Biochemist: The target is a Bro-N domain-containing protein from a termite gut metagenome: MKTTEKGRLSITTDRNNKQVVVFQPINNTIWMNRNELCELFGVYMQATNVAIDAIFKAKIFRVEDVCKCQRHVKGNRINYDITEVNLDVVVAMAFHLDSPNAMLLRKWFMEQLMRPKRIDFSLLNTTQNYSLN

The starting binder is a nanobody: QVQLVESGGGLVQAGGTLKLSCAASGSIFNIILMAWYRQAPGKQRELVASISDDGDTYYADSVKGRFTISKDNAENTLYLRMNSLKPEDTAVYYCKAAQRLTLRFVEYWGQGTQVTVSS

Here is the predicted structure of the unmutated complex.
């Protein structure tokens, strides 16, 4: 299994003890399991589960669009166990959770929106694809 | 666990009306969606109509204006009123319920009720 297929979002500490967000998407998203979400947001499993539950209760996402699930069929019952969530859910969790890491991530996300990726003038003279990150 | 029992199917003449019922029993909590599906012989099962716990409804184009989905929350029963029935509506009709649990979604299916529309 290659972890590079999931992308990466993490908070690390630089040499000055300053927290830095590392964001390395693959196919314009990331995929995270609950343990990774606990580590990212600096919260326990219960807070992670409650946040995910509340986000799906709000009905802003279709589960099939934003989750990986393990499907199990038993007679006339089909279980879909959520194993991983994508970037959409992670962003929603950052605005749902009340933790220092969630606050840092919210600020970082807003900074990315307010300071869009600048285009090099040498590249502007040619047709090219923009990153939609 | 949730159990779904459909009833109200039968043989009806074209242009006729039927009302299907789906009674839900068991651990009936956090049911976020209920729906009717149908499957004609040799065809894939298709969505006919659905109703969310907020009351939002959806209808397939082939039944819009003729079929009405509704739910009685006190009786935990889903209904499908089918008007102006056509031979093309002949199928086994299935009830589905979707339940949200902690980090799990569960779909429950009934056994189906036959609807036959004669010309």
């Amino acid at each position: 299994m290659k972890t590079t297929e999931k992308g990466r979002l993490s908070i690390t500490t630089d040499r000055n003890n300053k927290q830095v967000v590392v964001f390395q998407p693959i196919n314009n998203t990331i995929w995270m399991n609950r343990n990774e979400l606990c580590e990212l947001f600096g919260v326990y499993m219960q807070a992670t589960n409650v946040a995910i539950d509340a986000i799906f209760k709000a009905k802003i996402f279709r589960v099939e669009d934003v989750c990986k699930c393990q499907r199990h069929v038993k007679g006339n019952r089909i279980n879909y166990d959520i194993t991983e969530v994508n970037l959409d859910v992670v962003v929603a969790m950052a605005f749902h959770l009340d933790s220092p890491n969630a606050m840092l991530l919210r600020k970082w996300f807003m900074e990315q929106l307010m300071r869009p990726k600048r285009i090099d003038f040498s590249l502007l003279n040619t047709t090219q694809n923009y990153s939609l990150n | 666990q949730v159990q779904l029992v459909e009833s109200g199917g039968g043989l009806v003449q074209a242009g006729g009306t039927l009302k299907l019922s789906c009674a839900a029993s068991g651990s009936i909590f956090n049911i976020i969606l209920m729906a009717w599906y149908r499957q004609a012989p040799g065809k894939q099962r298709e969505l006919v109509a659905s109703i969310s716990d907020d009351g939002d409804t959806y209808y397939a184009d082939s039944v819009k204006g003729r079929f009405t989905i509704s739910k009685d929350n006190a009786e935990n029963t889903l209904y499908l009123r089918m008007n102006s029935l056509k031979p093309e509506d002949t199928a086994v009709y299935y009830c589905k319920a979707a339940q949200r649990l902690t980090l799990r979604f569960v779909e429950y299916w009934g056994q189906g009720t036959q609807v036959t529309v004669s010309s």

How does it sit?

Structural biologist: Structures and outcomes here are computed, so every verdict reflects a predicted interface rather than a measured affinity. Numbering is sequential along each chain. The binder's CDR3 pairs backbone to backbone with a target strand at Ile78, Tyr80 and Ile82, while CDR2 aspartates reach target Lys59.

Biochemist: The first candidate changes binder isoleucine 28 to threonine and leucine 103 to isoleucine. What happens?

Structural biologist: Ile28 in CDR1 has no stable contact; Leu103 in CDR3 rests against target Arg34, Asn49 and Ile52. Computed binding goes down, so the start remains the template, our best design so far. Ile103 keeps the same partners and Thr28 finds none, leaving the drop unexplained.

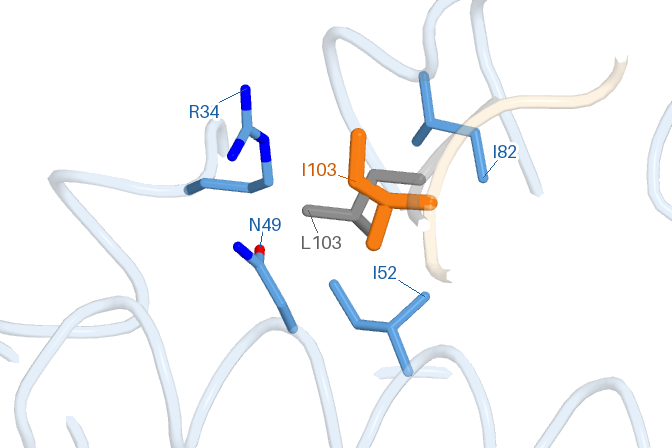
Leucine 103 to isoleucine near target Arg34, Asn49, Ile52 and Ile82, with the old side chain gray, the new orange and the target blue. The close-ups each come from a single predicted structure, whose polar contacts are dashed; some don't hold up in repeat predictions, and the text doesn't count them.

Biochemist: And aspartate 54 to glutamine with arginine 104 to proline?

Structural biologist: The originals form salt bridges with target Lys59 and Asp81, respectively. Computed binding goes down sharply, with no reliable pose. Both charges vanish, and proline may distort the paired strand.

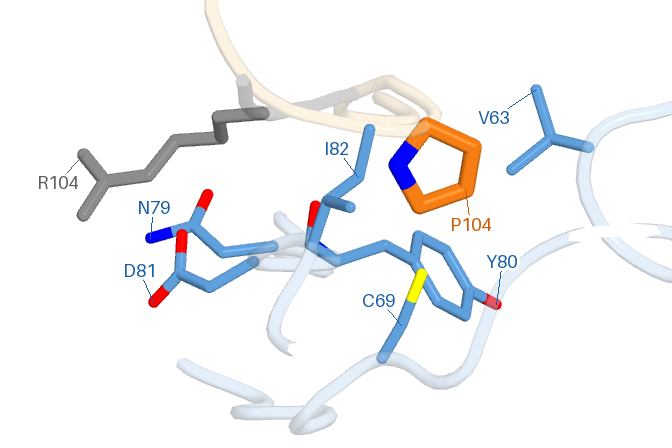
Arginine 104 to proline, overlaid on the template's pose near target Asn79 and Asp81.

Biochemist: What about arginine 104 to asparagine with glutamate 107 to leucine?

Structural biologist: Arg104 touches target Asn79 and Asp81; Glu107 hydrogen-bonds to target Tyr80 and, through its backbone, Ile78. Computed binding goes far down. The binder's placement becomes uncertain, plausibly because neither replacement reproduces the charged side chain's interactions.

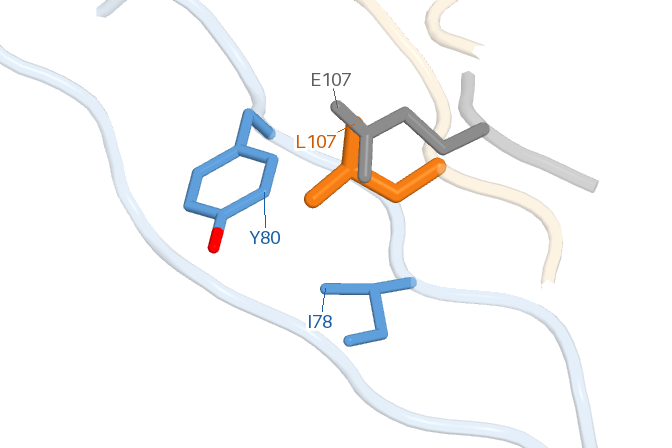
Glutamate 107 to leucine beside target Ile78 and Tyr80.

Biochemist: Aspartate 54 to lysine, plus glutamate 107 to aspartate?

Structural biologist: Asp54 pairs with target Lys59, and Glu107 lies against target Tyr80. This sends computed binding steeply down, without a dependable pose. The new lysine could repel Lys59, and aspartate may be too short for Tyr80.

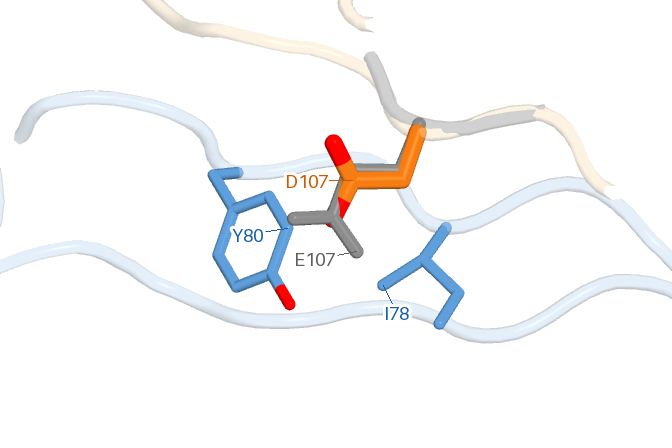
Glutamate 107 to aspartate, overlaid on the template's pose beside target Ile78 and Tyr80.

Biochemist: How about serine 52 to arginine and valine 106 to threonine?

Structural biologist: Ser52 in CDR2 has no lasting contact; Val106 leans on target Arg77. Computed binding goes down. Thr106 keeps that contact and adds a hydrogen bond to target Asn79, but Arg52 finds no partner and binder Asp54 loses its salt bridge. The new bond may not repay the cost of taking a hydroxyl out of water.

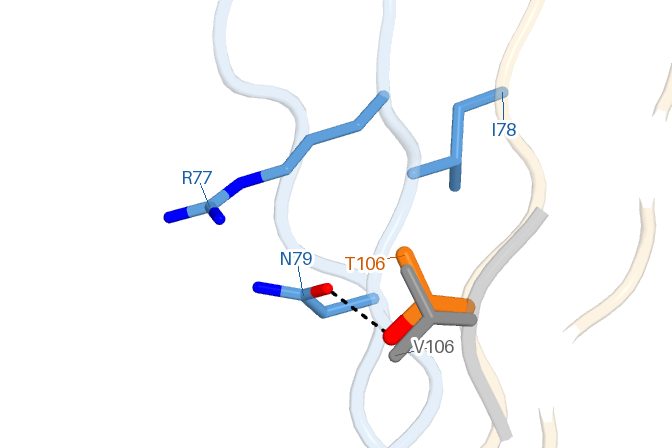
Valine 106 to threonine beside target Arg77, Ile78 and Asn79.

Biochemist: Leucine 33 to serine with leucine 103 to glycine?

Structural biologist: Leu33 in CDR1 lacks a steady partner, whereas Leu103 meets target Arg34, Asn49 and Ile52. Computed binding goes up, and this becomes the template. Gly103 gives up the packing but keeps the backbone bond to target Ile82, and binder Arg104 shifts its packing from target Asn79 to Asp81. Perhaps glycine lets the strand settle, though Ser33 could help indirectly.

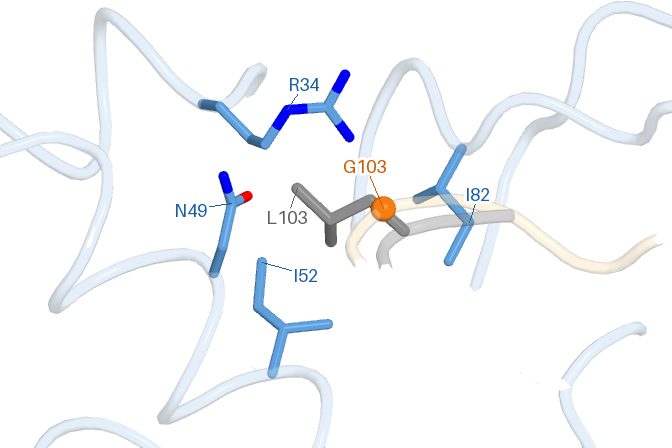
Leucine 103 to glycine near target Arg34, Asn49, Ile52 and Ile82.

Biochemist: Next, arginine 100 to serine and threonine 102 to tyrosine?

Structural biologist: These CDR3 residues face a target helix: Arg100 lies against Lys57 despite their like charges, and Thr102 against Asn49. Computed binding goes down a long way. Both newcomers hydrogen-bond to target Asp53, but binder Gly103 loses its backbone bond to target Ile82, and binder Asp54 its salt bridge. The loop seems to be pulled away from the strand.

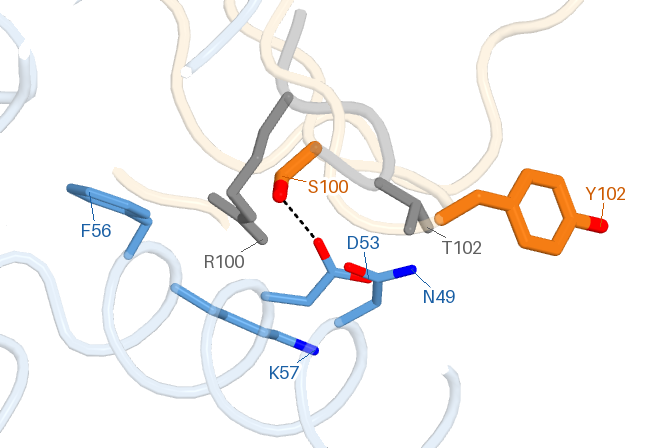
Arginine 100 to serine and threonine 102 to tyrosine near target Asn49, Asp53, Phe56 and Lys57.

Biochemist: What of valine 106 to glutamate with glutamate 107 to alanine?

Structural biologist: Val106 touches target Arg77, and Glu107 target Ile78 and Tyr80. Computed binding goes down heavily, and no trustworthy pose emerges. Alanine cannot make a side-chain hydrogen bond to Tyr80, and an acid next door apparently does not compensate.

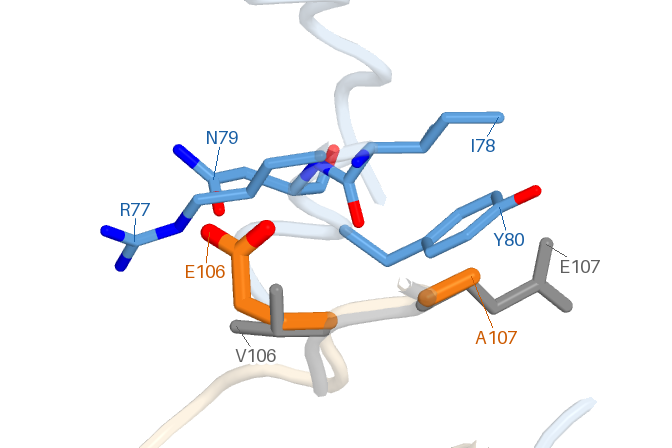
Valine 106 to glutamate and glutamate 107 to alanine, overlaid on the template's pose along target Arg77 to Tyr80.

Biochemist: Arginine 104 to tyrosine and phenylalanine 105 to isoleucine?

Structural biologist: Arg104 bridges to target Asp81, while Phe105 nestles among target Phe56, Val63 and Ile82. The pair takes computed binding far down. The pose is unresolved, but losing both a salt bridge and a well-packed ring is a likely cause.

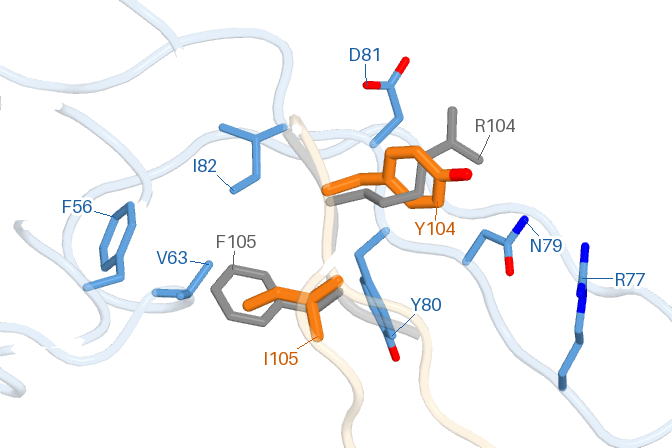
Arginine 104 to tyrosine and phenylalanine 105 to isoleucine near target Phe56, Val63, Asp81 and Ile82.

Biochemist: And isoleucine 32 to glutamate with threonine 102 to valine?

Structural biologist: Ile32 in CDR1 has no consistent contact; Thr102 touches target Asn49. Computed binding goes up, so both mutations enter the template. Val102 still meets Asn49, and Glu32 grazes target Phe56 and Lys59, while binder Asp54 loses its bridge to that lysine. Extra negative charge nearby may help, but the contacts give no clear explanation.

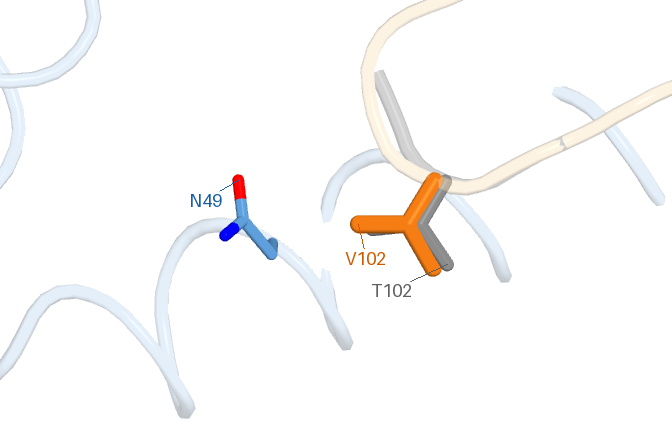
Threonine 102 to valine beside target Asn49.

Biochemist: Aspartate 54 to glutamate with glycine 103 to isoleucine?

Structural biologist: Asp54 now only brushes target Lys59; Gly103 bonds to the backbone of target Ile82. Computed binding goes down. Yet Glu54 forms a salt bridge with Lys59, and Ile103 contacts target Arg34, Asn49 and Ile52. Added contacts need not mean a better fit.

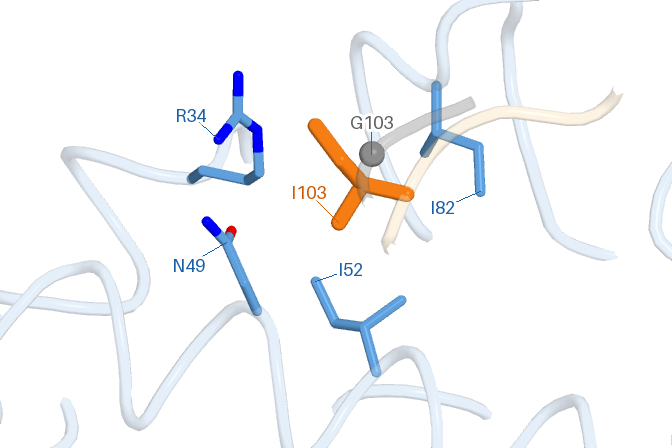
Glycine 103 to isoleucine near target Arg34, Asn49, Ile52 and Ile82.

Biochemist: What if glycine 103 to isoleucine comes with tyrosine 58 to asparagine?

Structural biologist: Gly103 offers just its backbone bond, and Tyr58 in CDR2 has no stable partner. Again computed binding goes down. Asn58 gains nothing, Ile103 packs as before, and in both candidates binder Arg104 returns to target Asn79. That points to the shared isoleucine, whose bulk may shift the strand.

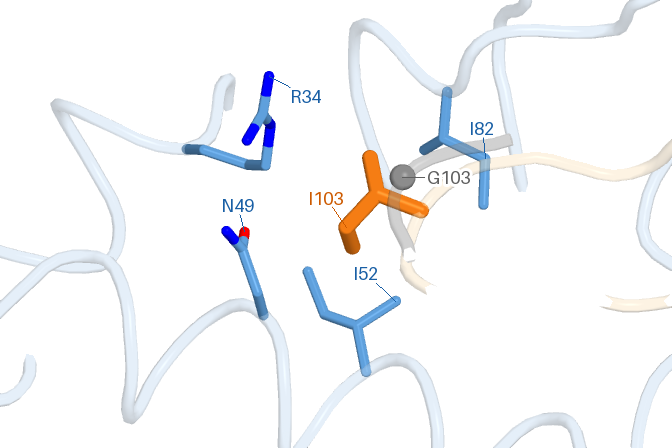
Glycine 103 to isoleucine among target Arg34, Asn49, Ile52 and Ile82.

Biochemist: Aspartate 54 to tryptophan and arginine 100 to leucine?

Structural biologist: Asp54 skims target Lys59; in this template Arg100 bridges to target Asp53 and lies against Phe56 and Lys57. Computed binding goes down markedly, leaving no convincing pose. Leucine cannot make that bridge, and tryptophan may crowd CDR2.

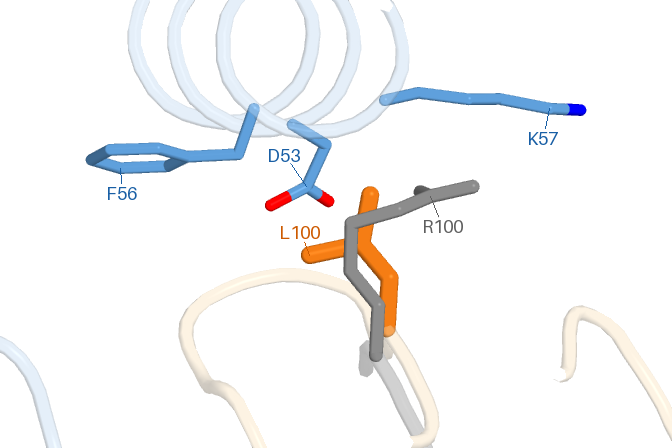
Arginine 100 to leucine near target Asp53, Phe56 and Lys57.

Biochemist: How does aspartate 54 to glutamate fare with alanine 98 to phenylalanine?

Structural biologist: Asp54 scarcely reaches target Lys59, and Ala98 in CDR3 has no regular contact. Computed binding goes up, giving a new template. Glu54 rests against Lys59, which now forms a salt bridge with binder Glu32. Phe98 has no steady target partner but might shape the loop.

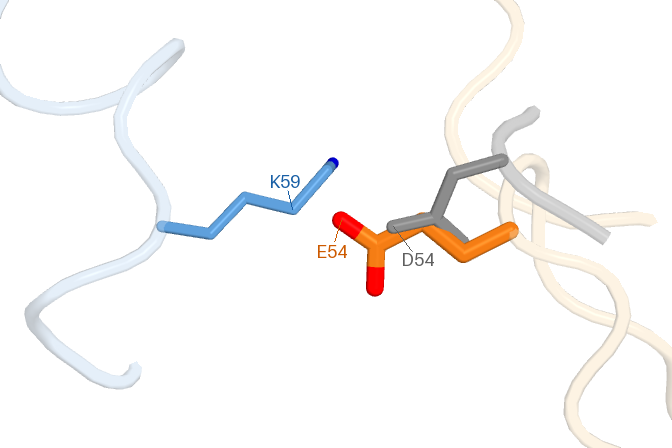
Aspartate 54 to glutamate beside target Lys59.

Biochemist: And glutamate 54 to tyrosine with phenylalanine 105 to leucine?

Structural biologist: Glu54 touches target Lys59, and Phe105 target Phe56, Val63 and Ile82. Computed binding goes far down. Tyr54 keeps Lys59 and bonds to its backbone, while Leu105 meets target Val63 and Tyr80 but loses Phe56 and Ile82. Leucine probably underfills that hydrophobic patch.

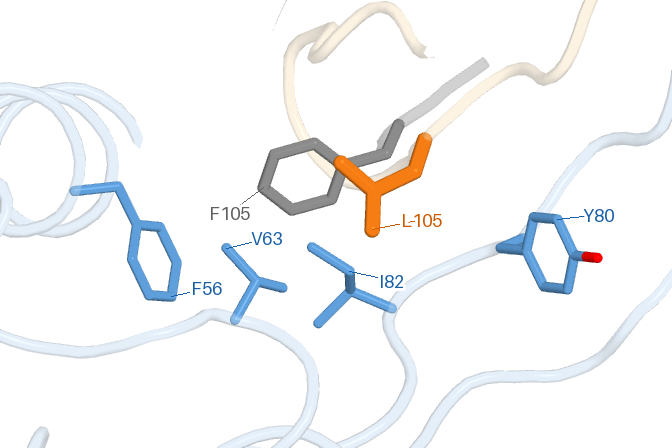
Phenylalanine 105 to leucine among target Phe56, Val63, Tyr80 and Ile82.

Biochemist: Which design comes out best?

Structural biologist: The template carrying Glu32, Ser33, Glu54, Phe98, Val102 and Gly103, with computed binding far above the start: QVQLVESGGGLVQAGGTLKLSCAASGSIFNIESMAWYRQAPGKQRELVASISDEGDTYYADSVKGRFTISKDNAENTLYLRMNSLKPEDTAVYYCKAFQRLVGRFVEYWGQGTQVTVSS

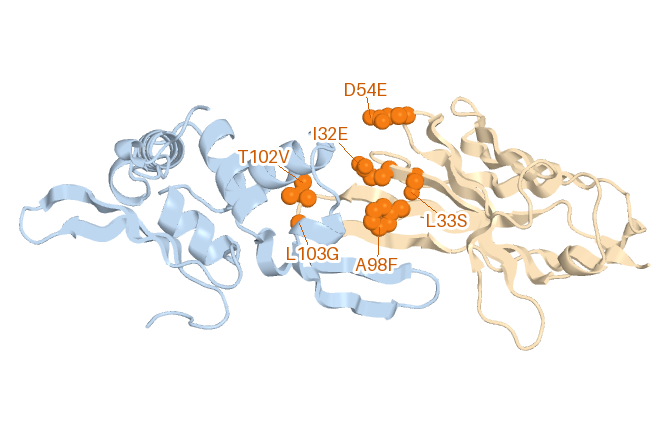
The final complex, with the target pale blue, the binder pale orange and the changed side chains as orange spheres.

Biochemist: So what does this target want?

Structural biologist: Mutations come in pairs here, so individual roles are inferred. The predictions favor a CDR3 paired with the target strand through the backbones of binder residues 103, 105 and 107. They favor aromatic Phe105 in the hydrophobic patch, Glu107 at target Tyr80, and positive Arg100 and Arg104 opposite target Asp53 and Asp81. Around that core, they favor glycine at 103, a compact valine at 102, and acids at binder positions 32, 53 and 54 around target Lys59. They disfavor isoleucine at 103, aliphatic replacements for Phe105, shortening Glu107, and removing the charges at 100, 104 or 107.